Designing a minibinder for a YhcH/YjgK/YiaL family protein

The surface covered by this binder, on a YhcH/YjgK/YiaL family protein from Flavobacteriaceae, combines an acidic patch with nearby strands that expose hydrophobic side chains. All structures and binding effects described here come from computation, not experiment.

Target: MIIDKLENHKLYSGLSDRIAMAFDYVTQTDLANTPIGTYEIDDDKVFAIVMEYITKDIDEANCEGHHAHIDLQYMISGTEYVGVTTLTNQTPISEDPEKDLDFYDTTSSLVKFDTGTFMIFFPDDLHMPSVHIDAPEKVKKVVVKIKVH

Starting binder, 93 residues: RRLRGSRLRLEIPAGKGIPEVEIEIDFEDLEVEVEIEDENGETEIEVELESAEEIYDFVKDLLAELLEEYPEHIKGWYALQLRKLRRRIERLQ

Predicted structure:
């Protein structure tokens, strides 16, 4: 996984053309004023999901993974925590190939996800997002889904 | 100790032919609300119980019924949701 400030995105744009497209979208779009919804960047290969929600207690959060997509997530406003762990030998508790979404019952380590930072989750980066430690917070976040192949 | 965490929401996502299950627990009022939703409609259950341990037993019995009907989908969620519930009950003691 990668975590950094958005201004450092150029260090990672060389990883693939689709990752570069995702960073171009995030850096060039007025995300604070972008309505909630799904936006095509390169057909079904690269698309953005802009969302708002209230964070949840760790006991209410679930750990997920994606086989067919990379997640580039950017925190537009607010703060959450994300539990992270590497997929090695864990078996998913549920699988949905149509949504490219698996759920896991696994331990993870919480990482702070602040306004103005991004995280990249590759297929082996299991993540449990939307967590708060003390109190619920409202967040606005974009998830750019990047097809691996 | 503060009464933070007096509410707990447990979810099991829908699958193909498998209902979505939401369980909302209020430990101050000792109430459990269950919503089971599929393509054909919604079933709602609301009960008031006498203790946190009775809440645990009610949820365990409910999840056991779902496990009998949808064994492959529910078996992993069954263990996880009961562990989350037990952990919350212990935190509130």
């Amino acid at each position: 996984m990668i975590i950094d400030k958005l201004e450092n995105h150029k260090l990672y744009s060389g990883l693939s053309d689709r990752i570069a497209m995702a960073f171009d979208y995030v850096t060039q779009t007025d995300l604070a004023n972008t309505p909630i919804g799904t936006y095509e960047i390169d057909d079904d290969k690269v698309f953005a999901i802009v969302m708002e929600y209230i964070t949840k207690d760790i006991d209410e959060a679930n750990c997920e993974g994606h086989h067919a997509h990379i997640d580039l997530q950017y925190m537009i406003s607010g703060t959450e925590y994300v539990g992270v762990t590497t997929l090695t030998n864990q078996t998913p508790i549920s699988e949905d190939p149509e949504k490219d979404l698996d759920f896991y019952d696994t331990t993870s380590s919480l990482v702070k996800f602040d306004t103005g930072t991004f995280m990249i989750f590759f297929p082996d980066d299991l993540h449990m997002p939307s967590v708060h430690i003390d109190a619920p917070e409202k967040v606005k976040k974009v998830v750019v889904k990047i097809k691996v192949h | 100790r503060r009464l933070r965490g007096s509410r707990l929401r447990l979810e099991i996502p829908a699958g193909k032919g498998i209902p979505e299950v939401e369980i909302e627990i209020d430990f101050e009022d000792l109430e459990v609300e269950v919503e089971i939703e599929d393509e054909n409609g919604e079933t709602e259950i609301e009960v008031e119980l006498e203790s946190a341990e009775e809440i645990y037993d009610f949820v365990k019995d409910l999840l056991a019924e779902l496990l009998e009907e949808y064994p492959e989908h529910i078996k992993g969620w069954y263990a996880l949701q009961l562990r989350k519930l037990r952990r919350r009950i212990e935190r509130l003691q």

The binder meets this surface with its first strand, the following loop and its second helix. Each round mutates the running best and is compared with it.

What happens with P13M+L80H+R91Y? The rank is about the same, so the starting design stays. The binder's Met13 rests on target Phe103 as proline did. Helix residue His80 keeps leucine's contact with target Asp105, adds a hydrogen bond to it and reaches Ile93, while binder Glu20 pairs with target Lys99. Tyr91, however, loses arginine's salt bridges to target Asp57 and Asp59. Gains and losses may cancel.

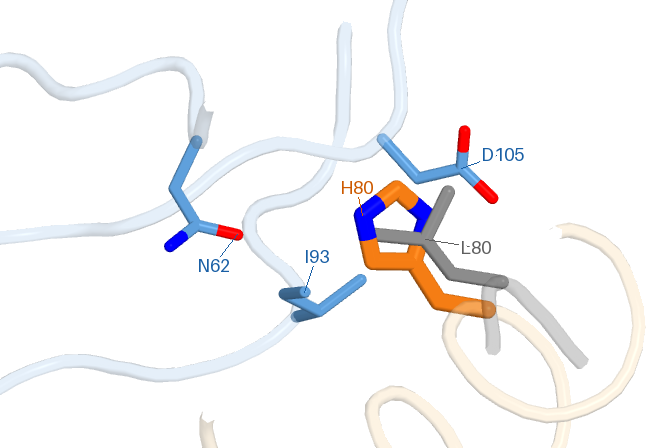
L80H beside target Asn62, Ile93 and Asp105, with the old side chain gray, the new one orange and target residues blue. The close-ups each come from a single predicted structure, whose polar contacts are dashed; the text counts only contacts that most of the models share.

How does R4K+R88L fare? It is a far poorer predicted binder, with no reliable placement on the target. The binder's loop residue Arg4 only grazed target Asp134, whereas helix residue Arg88 formed salt bridges with Asp57 and Asp59. Leucine cannot pair with those acids, making it the likelier cause.

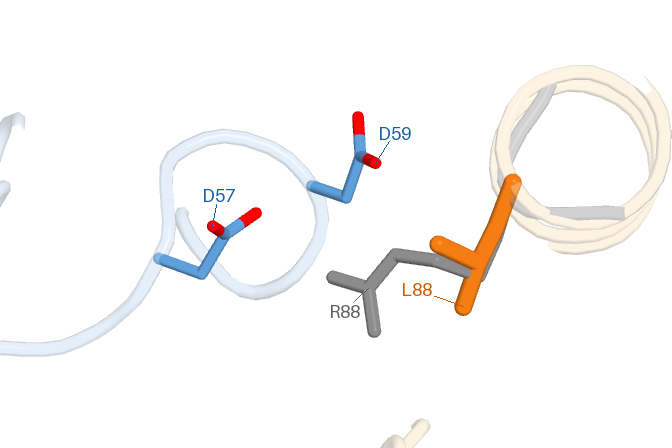
R88L overlaid on the earlier pose, near target Asp57 and Asp59.

What does W77F+R88Y do? It ranks worse. On the binder's helix, Phe77 keeps tryptophan's contacts with target Ile93, Ser94 and Phe103 but no longer reaches Asn62. Tyr88 trades salt bridges for simple contact with target Asp57. Although binder Arg87 now also leans on Asp59, the smaller ring and lost charge may both be costly.

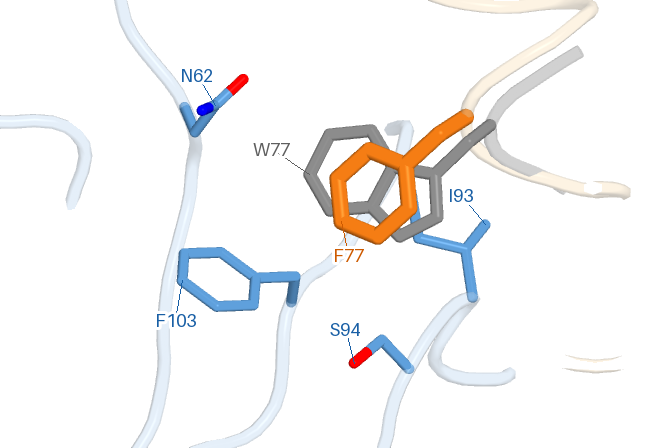
W77F among target Asn62, Ile93, Ser94 and Phe103.

How does R7N+R9N+R91N compare? Predicted affinity is much lower, and the docking is uncertain. On the binder's strand, Arg7 brushed target Glu60 and Arg9 made a backbone hydrogen bond with it, while Arg91 paired with Asp57 and Asp59. Removing so much positive charge plausibly weakens attraction to the acidic patch.

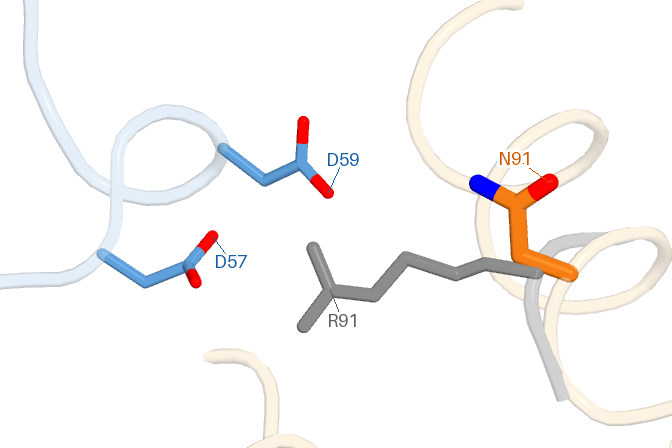
R91N overlaid on the earlier pose, near target Asp57 and Asp59.

What follows from L8G+R9Q+R83H? The design is far inferior by the score, and its pose shifts. The binder's Gly8 loses leucine's packing against target Asp59 and Glu60, Gln9 touches Glu60 without the backbone bond, and helix residue His83 swaps a salt bridge to Asp105 for a hydrogen bond and packing there and on Ile93. Binder Pro13 leaves target Phe103, and Trp77 leaves Asn62 and Ile93. New contacts from binder Glu72 and Leu80 apparently cannot compensate.

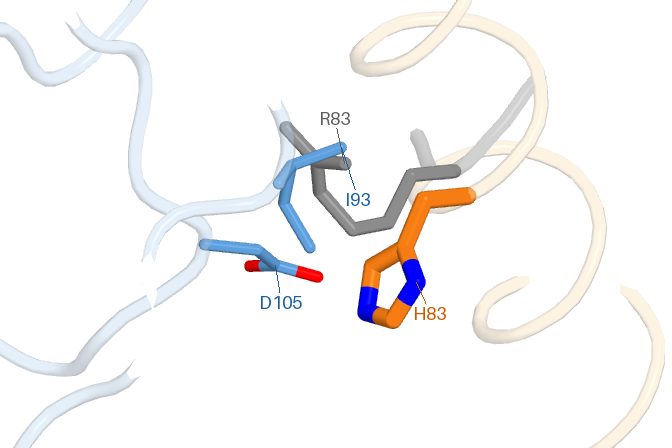
R83H near target Ile93 and Asp105, with the old binder overlaid on the new pose.

Where does L8G+G76S+W77H rank? Much worse, with no dependable model of the complex. The binder again loses the Leu8 side chain, its helix gains serine where Gly76 skimmed target Ile93, and Trp77 becomes a smaller, more polar ring. Reduced hydrophobic packing is a reasonable explanation, though no mutation is isolated.

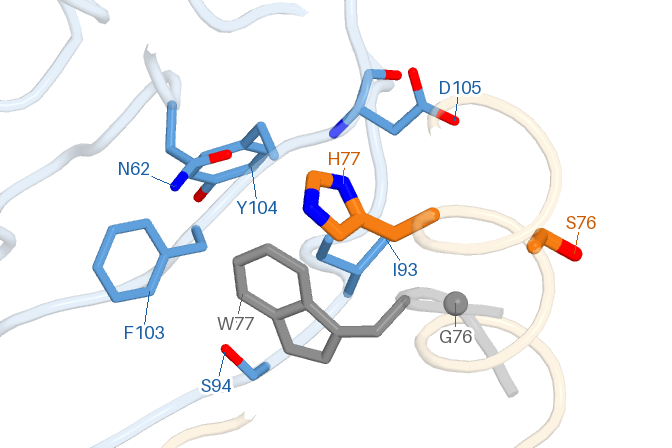
W77H+G76S overlaid on the earlier pose, near target Asn62, Ile93, Ser94, Phe103, Tyr104 and Asp105.

What is the effect of G15K+L85I? Predicted affinity is higher, and this becomes the running best. The binder's loop residue Gly15 had no lasting contact, but Lys15 hydrogen-bonds to the backbone of target Glu95 and lies against Glu95 and Asp96, where a positive side chain should be welcome. Binder helix position 85 stays off the interface, so lysine is the likelier contributor.

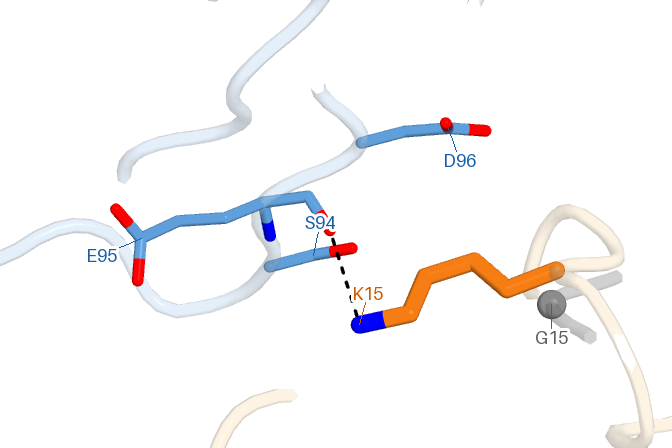
G15K beside target Ser94, Glu95 and Asp96.

How does L8K+K16Y+W77Y perform? It is far inferior by the score and cannot be docked with confidence. The binder's Leu8 packed on target Asp59 and Glu60, loop residue Lys16 grazed Glu98, and Trp77 covered the patch around Phe103. Tyrosine may cover that patch less well, and adding charge at position 8 does not rescue the combination.

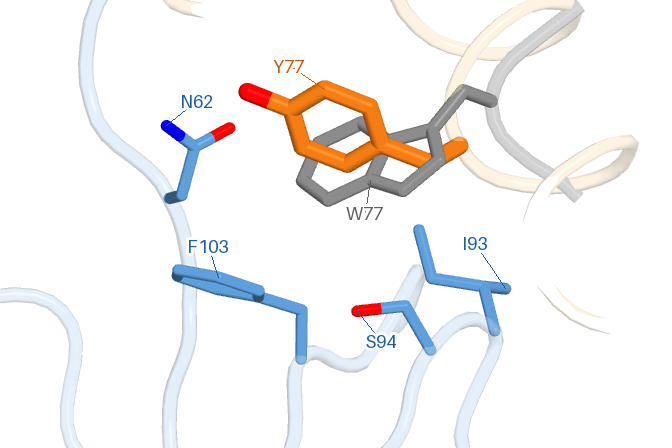
W77Y with target Asn62, Ile93, Ser94 and Phe103.

What about R9Y+L10A+E11Y? These strand mutations give a much poorer predicted binder. The binder's Tyr9 keeps the backbone bond to target Glu60, Ala10 loses a marginal contact with Asp59, and Tyr11 skims Asn62 as glutamate did. Binder Lys84 also loses a hydrogen bond to the Asp59 backbone. Such modest changes do not readily explain so large a drop.

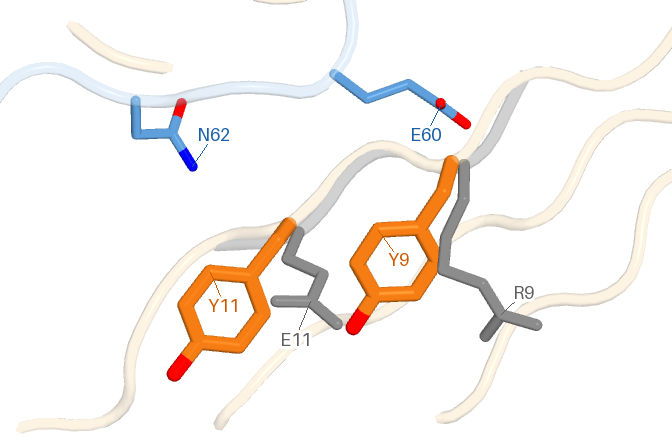
R9Y+E11Y beside target Glu60 and Asn62.

What comes of K15Y+L80D+R88F? Predicted affinity is far lower, and no convincing pose emerges. Aromatic rings replace the binder's Lys15, near target Glu95, and Arg88, which paired with Asp57 and Asp59. Asp80 brings an acid to where leucine touched target Asp105. Each mutation makes the binder more negative, probably a poor match here.

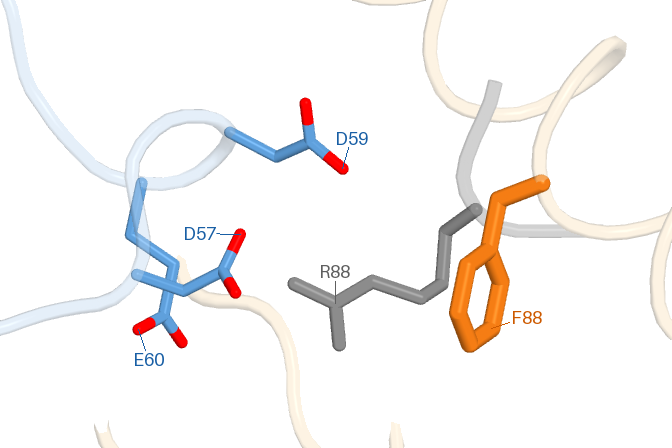
R88F overlaid on the earlier pose, near target Asp57, Asp59 and Glu60.

How does R83E+R87Q+R88K turn out? It ranks far worse, with its position on the target unresolved. All three binder arginines formed salt bridges. Glu83 would be expected to repel target Asp105, and Gln87 offers Asp59 no charge. Lys88 stays positive, but its own effect cannot be separated from theirs.

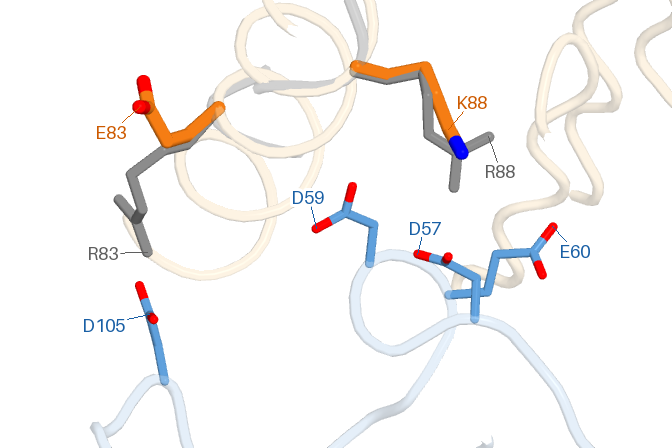
R88K+R83E overlaid on the earlier pose, near target Asp57, Asp59, Glu60 and Asp105.

What results from R4P+A14G+V47A? The design is superior by the score and becomes the running best, retaining G15K+L85I. The binder's Ala14 only brushed target Asp96 and Lys99, whereas Gly14 makes a backbone hydrogen bond with Lys99, perhaps because glycine frees the loop to adjust. Binder Trp77 gains a hydrogen bond to target Ser94. Pro4 gives up the bond that Arg4 had by now formed with the target's Asp134 backbone, and binder strand position 47 stays out of contact. Credit belongs to the set.

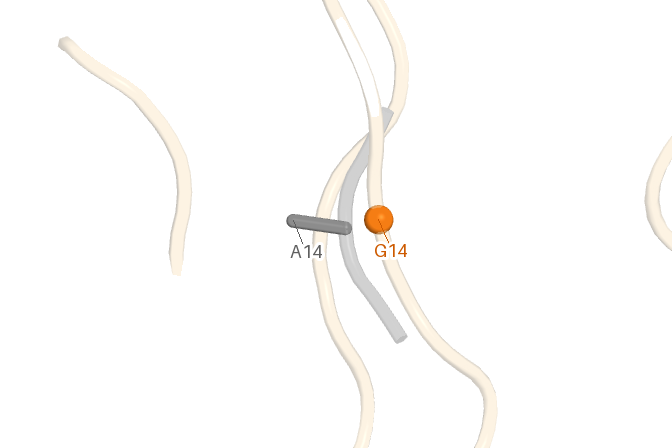
A14G, with no target residue close enough to be drawn.

How does R9N+L80N+R88Y measure up? It is a far poorer predicted binder. The binder's Asn9 keeps the backbone bond to target Glu60, and Asn80 adds contact with Ile93 and a hydrogen bond to Asp105. But Tyr88 merely rests on Asp59, and binder Trp77 and Lys84 lose their bonds to Ser94 and the Asp59 backbone, respectively. Lost arginine charge may outweigh the gains, which include a salt bridge from binder Arg2 to target Asp57.

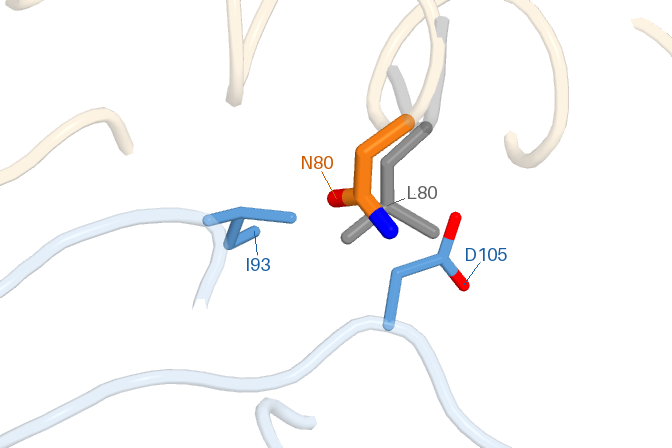
L80N beside target Ile93 and Asp105.

What does R9N+G14Q+K84Y bring? Predicted affinity is much lower, with no trustworthy pose. Besides losing the charge of Arg9, the binder gives up the flexible Gly14 and helix residue Lys84, which hydrogen-bonded to target Asn62 and the backbones of Asp59 and Ala61. A bulky tyrosine is unlikely to reproduce that network.

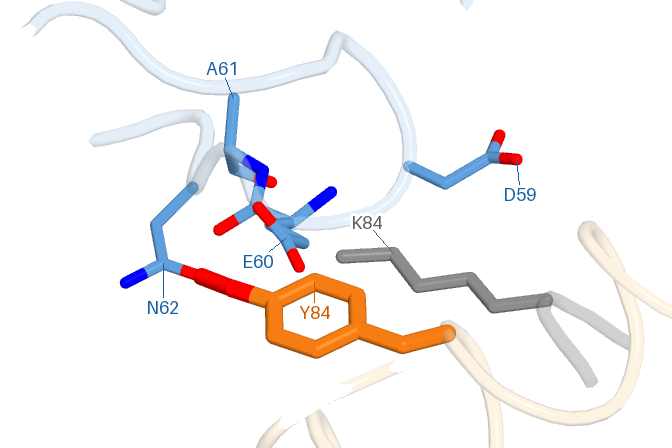
K84Y with target Asp59, Glu60, Ala61 and Asn62.

Where does K15Q+G76Q+R91W land? It ranks much worse. The binder's Gln15 preserves the bond to the target's Glu95 backbone and touches Asp96, while Gln76 packs on Ile93, which glycine only skimmed. Trp91 loses the salt bridges to Asp57 and Asp59, and binder Leu8 slips off Asp59. The lost positive charges may matter more than the added packing.

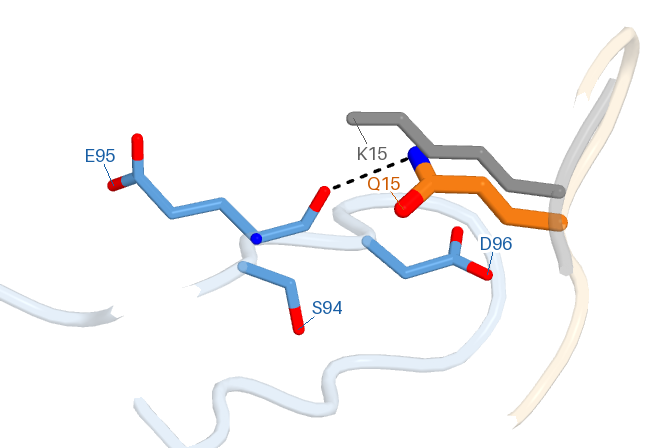
K15Q beside target Ser94, Glu95 and Asp96.

What happens with R7L+R83I+R91Y? It is far inferior by the score. The binder's Leu7 grazes target Glu60 as arginine did, but Ile83 and Tyr91 lose their salt bridges and all lasting contact. Binder Leu8 loses its packing on target Asp59, Arg87 its salt bridge there, and Trp77 its bond to Ser94. Since R91Y was tolerated in the first round, the accumulated charge loss is a likelier cause than that mutation alone.

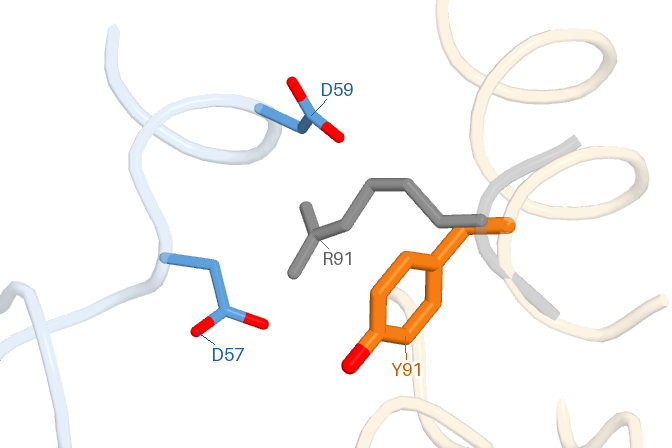
R91Y near target Asp57 and Asp59.

The best design overall carries G15K+L85I and R4P+A14G+V47A. It ranks far better than the start, and its interface is predicted with confidence.

Final binder: RRLPGSRLRLEIPGKKGIPEVEIEIDFEDLEVEVEIEDENGETEIEAELESAEEIYDFVKDLLAELLEEYPEHIKGWYALQLRKIRRRIERLQ

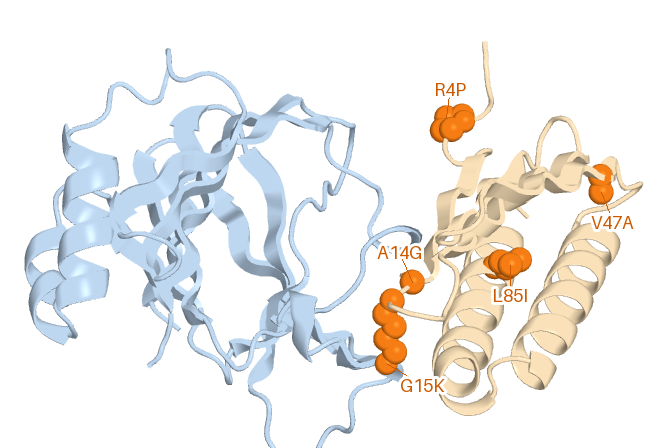
The final complex, with the target pale blue, the binder pale orange and side chains that differ from the start as orange spheres.

The predictions favor a positively charged binder helix: Arg83 facing target Asp105, Arg87 facing Asp59, and Arg88 and Arg91 facing Asp57 and Asp59, with Lys84 bonding to Asn62 and the nearby backbone. They favor the large ring of binder Trp77 over target Asn62, Ile93, Ser94 and Phe103, flanked by Pro13 and Leu80, although Met13 and His80 were tolerated in one combination. On the binder's strand, they favor Leu8 for packing and Arg9 beside target Glu60, and in its loop, a flexible Gly14 and a positive Lys15 near target Lys99 and Glu95.

Because mutations came in groups, these individual preferences are inferences. The predictions argue against shrinking binder Trp77 or Leu8, replacing Lys84 with a bulky ring, placing acids opposite target Asp105, and trading several positive charges for neutral side chains.